# A nanobody against a bacterial HicB family antitoxin

Target, a type II toxin-antitoxin system HicB family antitoxin: METLLQVDIEELENGEYLVTSHDLADLIAQGRTVAEALEIAADLARKLYESYKDRELPVPPIFTQSKPLKKASIPVNIP

Starting nanobody: QVQLVESGGGLVQPGGSLRLSCAASGFTLSNYNVAWFRQAPGKEREGVSWLMNSGSYTTYVDSVKDRFTISRHNANNTVYLQMNMLKPEDTAIYYCAATRGSYLTRLDDFYAYWGQGTQVTVSS

The predicted pose of the binder on its target:
């Protein structure tokens, strides 16, 4: 199942990007570009899901929802 | 050879302050995300404060916000937790933990290195 995680993105003083989410308080990711930070955030979200399941913790509601995605913006890193 | 050693715990009255230290040996702590966790008797271990390896981001569990401050001193390879306005509910064993990575998480199973803990008791 694919789910949509709402995130907040902040540029840090060192020029990197921080990704957090109100849907998933345990998720904090950082990358050198927005694209990298989002990739890391998605990887962390999957690992958090597995950890909640393995520890028999309450699984955050975002993991049980499915919404269609009609439009999106993709960050692209141009060399 | 990698070790984290906590110190600075003790008995303090409500409203008091303590400064916990987490000294690292066998590795450079500034390359790691560092967190403080605590466990009170009969309760599950909970996260308290987190510091990203870059130093650019810190966060706290809501119950200690504005009372606790996490910081790092690279010259002595040590992370500190300044605890002010202590309450009886802050009584716990406090653990320092560290992990490498591009992400910081509040879940304790993501941390590779742990200290043995230091006791903090807030009591009249």
């Amino acid at each position: 199942m694919e789910t949509l995680l709402q995130v907040d993105i902040e540029e840090l003083e060192n020029g990197e990007y921080l990704v957090t989410s109100h849907d998933l308080a345990d998720l904090i990711a950082q990358g050198r570009t927005v694209a990298e930070a989002l990739e890391i955030a998605a990887d962390l979200a999957r690992k958090l899901y597995e950890s909640y399941k393995d520890r028999e913790l309450p699984v955050p509601p975002i993991f049980t929802q499915s919404k269609p995605l009609k439009k999106a913006s993709i960050p692209v890193n141009i060399p | 050879q990698v070790q984290l050693v906590e110190s600075g715990g003790g008995l303090v009255q409500p409203g008091g302050s303590l400064r916990l230290s987490c000294a690292a040996s066998g590795f450079t702590l500034s390359n790691y995300n560092v967190a403080w966790f605590r466990q009170a008797p009969g309760k599950e271990r909970e996260g308290v404060s987190w510091l990203m390896n870059s130093g650019s981001y810190t966060t706290y569990v809501d119950s200690v916000k504005d009372r606790f401050t996490i910081s790092r001193h690279n010259a002595n390879n040590t992370v500190y937790l300044q605890m002010n306005m202590l309450k009886p509910e802050d009584t716990a064993i406090y653990y320092c933990a560290a992990t490498r990575g591009s992400y910081l998480t509040r879940l304790d199973d993501f941390y590779a290195y742990w200290g043995q803990g230091t006791q903090v008791t807030v009591s009249s």

Residues are numbered sequentially along each chain, not by an antibody scheme. The nanobody's CDR3 pairs with the target strand spanning I28 to Q30 and lies against the helix carrying I40, L44, L48 and R55. CDR2 sits by target L12, L18, I28 and Q30.

Every structure and binding outcome here is computed rather than measured. Each mutant is built on the current lead, initially the starting nanobody, and compared with it.

## CDR2 and CDR3 across the site

Does binding survive M52S with L107E intact?

Prediction: No, it weakens. In the lead, M52 rests on target Q30, and L107 on target D26, L48 and Y52. The mutant has no reliable pose. A glutamate beside an aspartate and nonpolar side chains may be costly, but the edits cannot be separated.

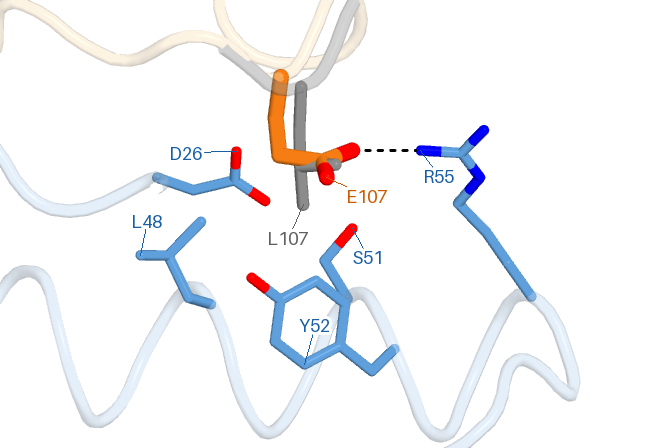
L107E beside target D26, L48, S51, Y52 and R55, with the old side chain gray, the new one orange and target residues blue. The close-ups each come from a single predicted structure, whose polar contacts are dashed; the discussion ignores those that don't recur across predictions.

How does the Y57K, S102D mutant stack up against the current lead?

Prediction: Behind it. Y57 covers target L18 and I28, while S102 pairs backbones with target Q30 and touches I40. The mutant cannot be placed with confidence. Both edits bring charge to nonpolar surface, a plausible penalty.

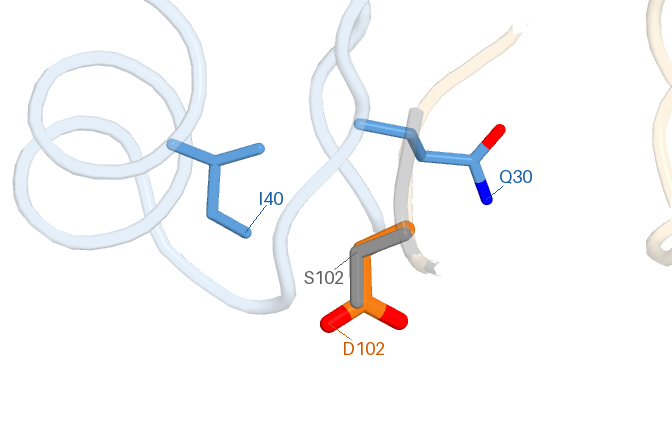
S102D beside target Q30 and I40.

## The strand pairing and its neighbours

Which binds more tightly, the L104I, D109N mutant or the current lead?

Prediction: The mutant, which becomes the lead. I104 keeps leucine's backbone hydrogen bond and packing with target I28. N109 still bonds to target S51, and trades the salt bridge with R55 for a hydrogen bond and packing. Isoleucine's preference for strands may help, though either edit could be responsible.

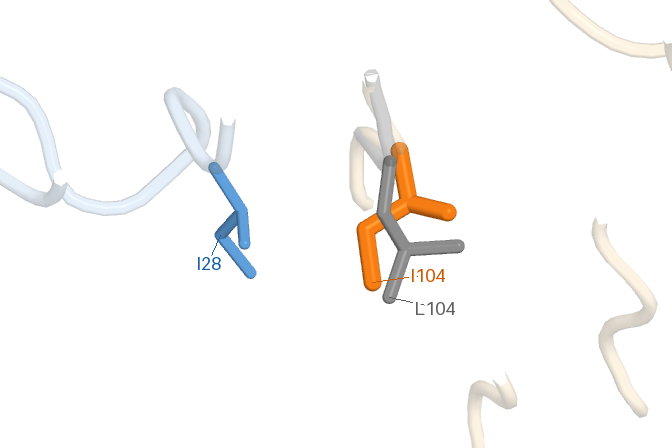
L104I beside target I28.

Does binding rise after S102Q?

Prediction: No, it stays about flat, and the edit is not kept. Glutamine retains the backbone bond to target Q30 and the contact with I40, while binder S56 loses a hydrogen bond to target N14. A bond made by the main chain may explain the tolerance.

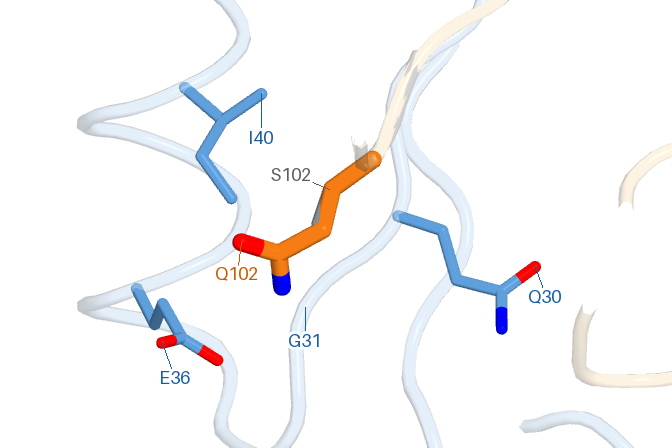
S102Q beside target Q30, G31, E36 and I40.

What effect does I104N have on binding?

Prediction: Unfavourable. Asparagine keeps both the backbone bond and the packing with target I28, and binder M52 now touches I28 too. The contacts show no loss, but a polar amide is probably a poorer partner for this hydrocarbon side chain.

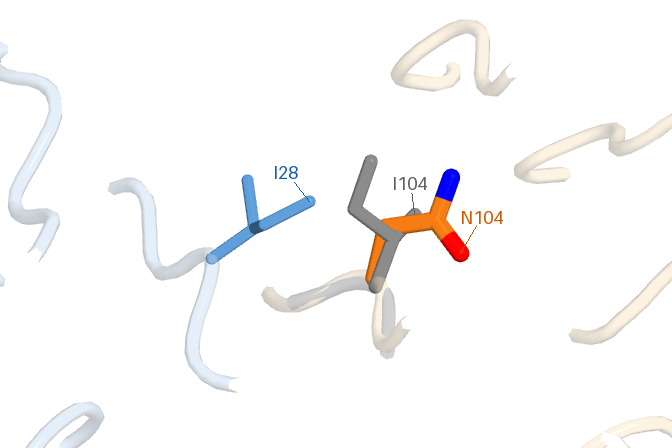
I104N beside target I28.

Does binding come through Y103F with I104W intact?

Prediction: No, it weakens. F103 keeps tyrosine's contacts with target I40 and L44 but loses A29, while W104 still pairs with and touches target I28. Binder S56 loses its bond to target N14, and binder N109 its packing on R55. The bulky tryptophan may shift the loop, but it is not tested alone.

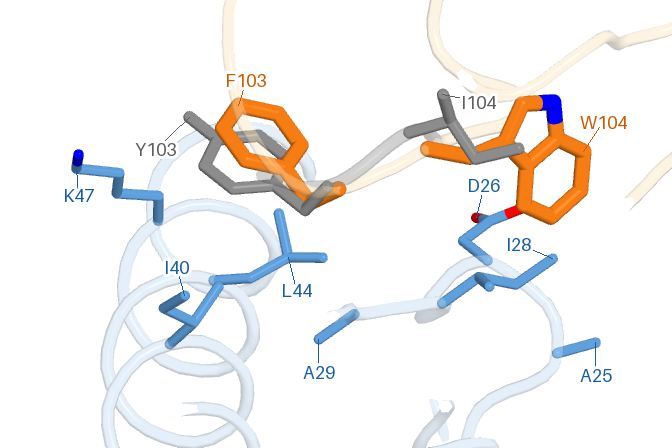
Y103F and I104W beside target A25, D26, I28, A29, I40, L44 and K47.

How does a mutant with M52S, Y103V, R106L and N109E compare with the current lead?

Prediction: Far behind it, with no dependable pose. The replaced residues meet target Q30 (M52), A29, I40 and L44 (Y103), D26 (R106), and S51 and R55 (N109). Valine may underfill the ring's space, one of several possible causes.

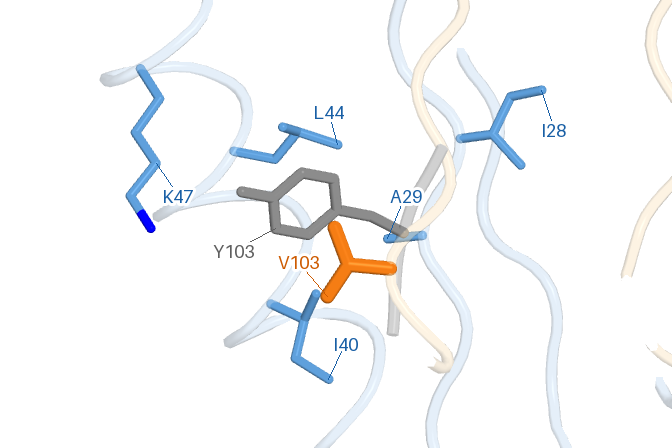
Y103V beside target I28, A29, I40, L44 and K47.

## CDR2 and the length of CDR3

Which binds more tightly, the S56G mutant or the current lead?

Prediction: The mutant, so G56 carries forward. Serine touches target L12 and bonds to N14, whereas glycine makes no lasting contact. Binder S54, however, gains a backbone hydrogen bond to target Q30. Glycine's flexibility may let CDR2 settle more favourably.

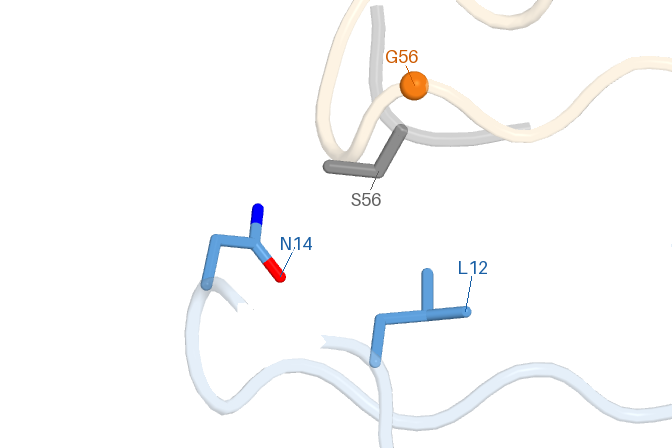
S56G beside target L12 and N14.

Does binding rise after S102Q with R106S?

Prediction: Yes, and this mutant becomes the lead. Q102 keeps serine's contacts and adds a hydrogen bond to the backbone of target Q30. S106 replaces arginine's packing on target D26 with hydrogen bonds. Binder Y103 loses contact with target I40, and binder T105 loses a bond and L107 its packing at D26. The new bonds may outweigh these losses. S102Q alone was neutral on an earlier lead, so neither edit can claim the gain.

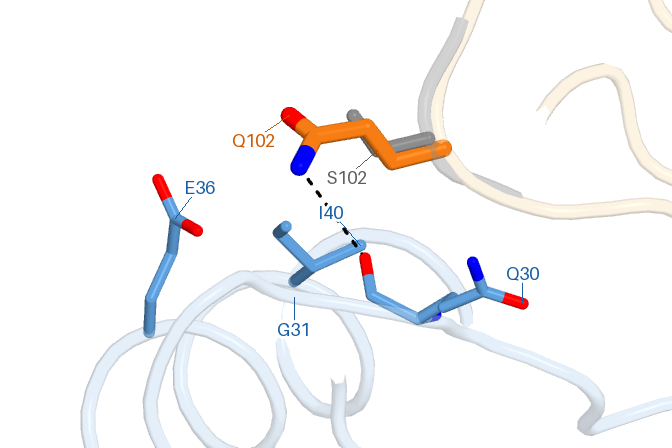
S102Q beside target Q30, G31, E36 and I40.

What effect do Q102F, T105V, F110L and Y111F together have on binding?

Prediction: Strongly unfavourable, and no clear pose emerges. In the lead, Q102 bonds to target Q30, T105 grazes target D26 and L48, F110 lies on target K47, L48 and S51, and Y111 has no lasting contact. Losing glutamine's polar group or the ring at 110 could each matter.

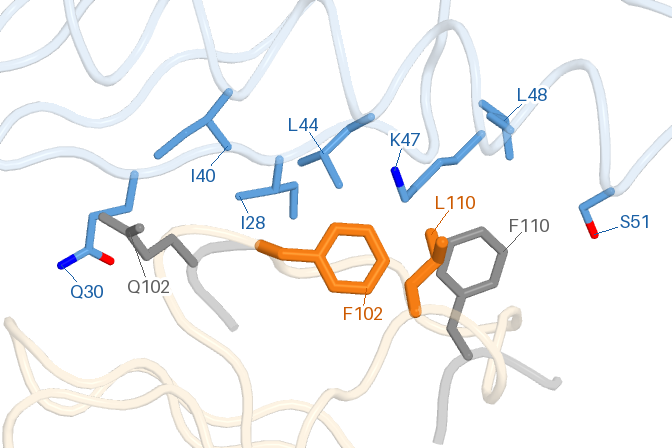
Q102F and F110L beside target I28, Q30, I40, L44, K47, L48 and S51.

Does binding survive S54N with F110T intact?

Prediction: No, it weakens greatly, and the pose becomes uncertain. S54 bonds to target N14, E16 and Q30, while F110 covers the target helix. Threonine offers far less packing surface, and asparagine may not fit serine's space.

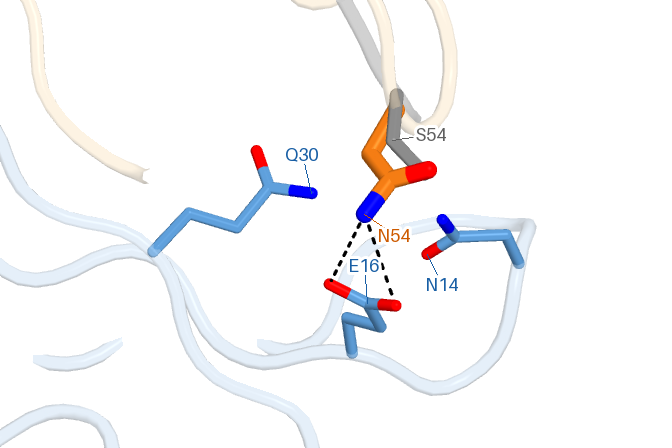
S54N beside target N14, E16 and Q30.

## CDR3 near target D26 and L48

How does the T105A mutant stack up against the current lead?

Prediction: Far behind it, without a trustworthy pose. T105 only brushes target D26 and L48, so its contacts do not explain the drop. It may support the loop's shape in this particular sequence.

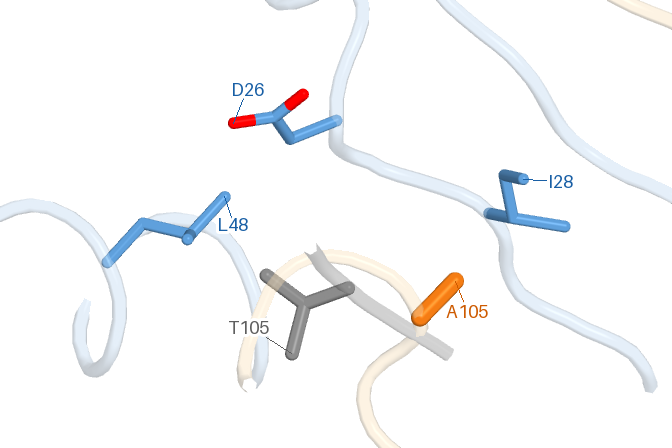
T105A beside target D26, I28 and L48.

Which binds more tightly, a mutant with Y103F, T105A, S106R and Y111W or the current lead?

Prediction: The mutant, which becomes the lead. F103 gives up tyrosine's hydrogen bond to target K47 but adds I40 to its packing on A29 and L44. A105 grazes target L44 as well as D26 and L48. R106, replacing serine's bonds to target D26, touches A25 and D26 and bonds to both backbones. Binder L107 regains D26, while W111, like the tyrosine, makes no lasting contact. No edit is isolated as the cause, but the cost of T105A appears to depend on the surrounding sequence.

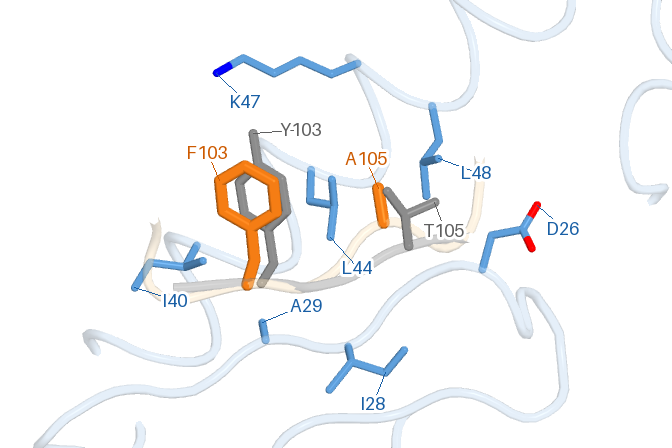
Y103F and T105A beside target D26, I28, A29, I40, L44, K47 and L48.

## The two ends of the site

Does binding rise after S54I?

Prediction: No, it falls sharply. Isoleucine keeps the backbone bond to target Q30 but loses serine's bond to N14. This polar corner seems to suit a small hydroxyl side chain.

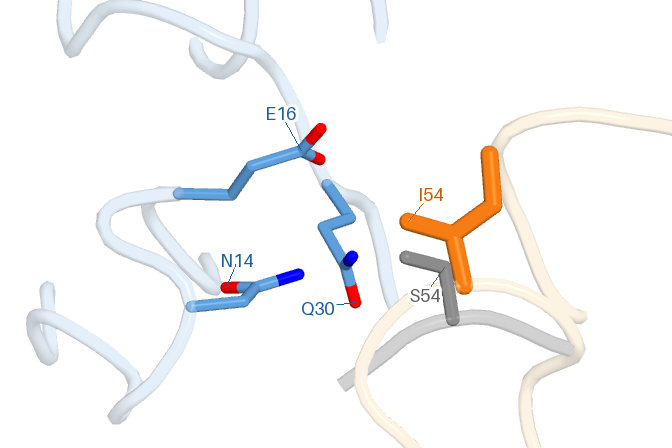
S54I beside target N14, E16 and Q30.

What effect does L107H have on binding?

Prediction: Strongly unfavourable. Leucine nestles against target D26, L48, Y52 and L57. Histidine keeps only D26, adding hydrogen bonds there, and binder R106 loses its bond to target A25. The new polar bonds apparently cannot replace the hydrophobic packing.

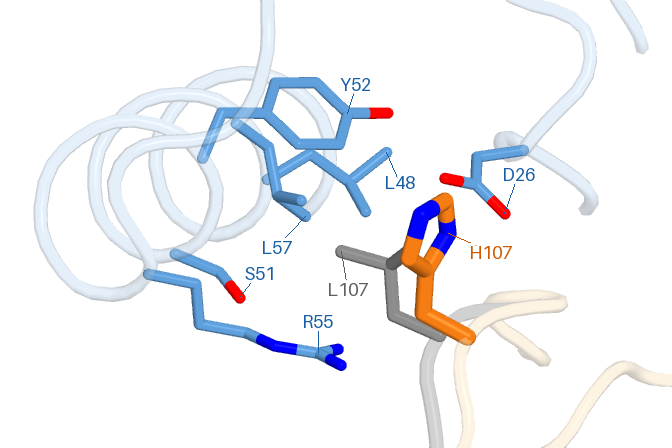
L107H beside target D26, L48, S51, Y52, R55 and L57.

Does binding come through S54D, R106H, N109G and F110W intact?

Prediction: No, it weakens greatly, leaving no credible pose. The replaced residues engage target N14 and Q30 (S54), A25 and D26 (R106), S51 and R55 (N109), and K47, L48 and S51 (F110). Aspartate near target E16 or tryptophan's bulk could contribute, but the cause is unresolved.

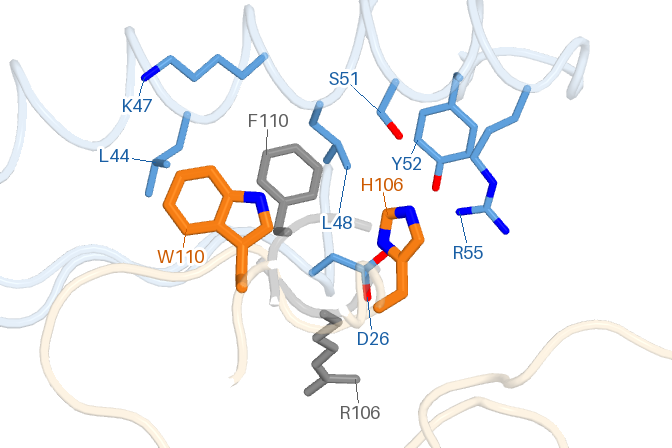
F110W and R106H beside target D26, L44, K47, L48, S51, Y52 and R55.

## What this target wants

The best design overall: QVQLVESGGGLVQPGGSLRLSCAASGFTLSNYNVAWFRQAPGKEREGVSWLMNSGGYTTYVDSVKDRFTISRHNANNTVYLQMNMLKPEDTAIYYCAATRGQFIARLDNFWAYWGQGTQVTVSS

It carries S56G, S102Q, Y103F, L104I, T105A, D109N and Y111W, with R106 restored. It is predicted to bind far better than the start, with a confidently modelled interface.

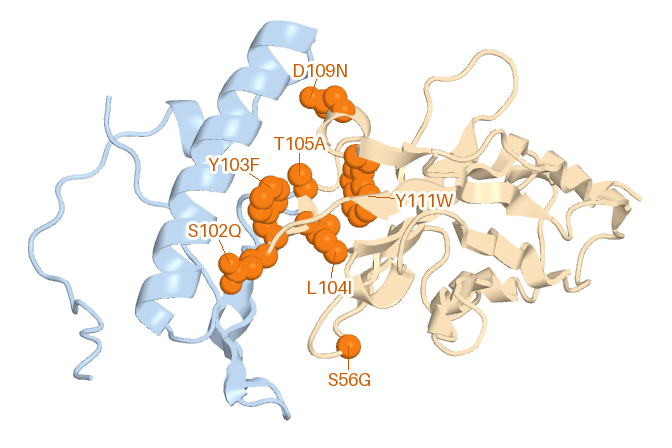
The final complex, with the target pale blue, the binder pale orange and side chains that differ from the start as orange spheres.

The predictions favor a CDR3 that pairs backbones with target Q30, I28 and D26 through binder positions 102, 104 and 106. Around this pairing, they favor an aromatic ring at 103 over target I40 and L44, an aliphatic side chain at 104, and leucine at 107 against target L48, Y52 and L57. Binder D108 and N109 supply polar partners for target R55. Binder F110 stays on the helix, though it is only ever replaced alongside other edits. In CDR2, the predictions favor serine at 54 and glycine at 56, with M52 and Y57 retained for packing.

They argue against polar side chains at 104 or 107, a bulky hydrophobe at 54 and, less certainly, charges on nonpolar patches. Position 105 calls for care, since alanine there is predicted to be very costly alone yet tolerated alongside other edits.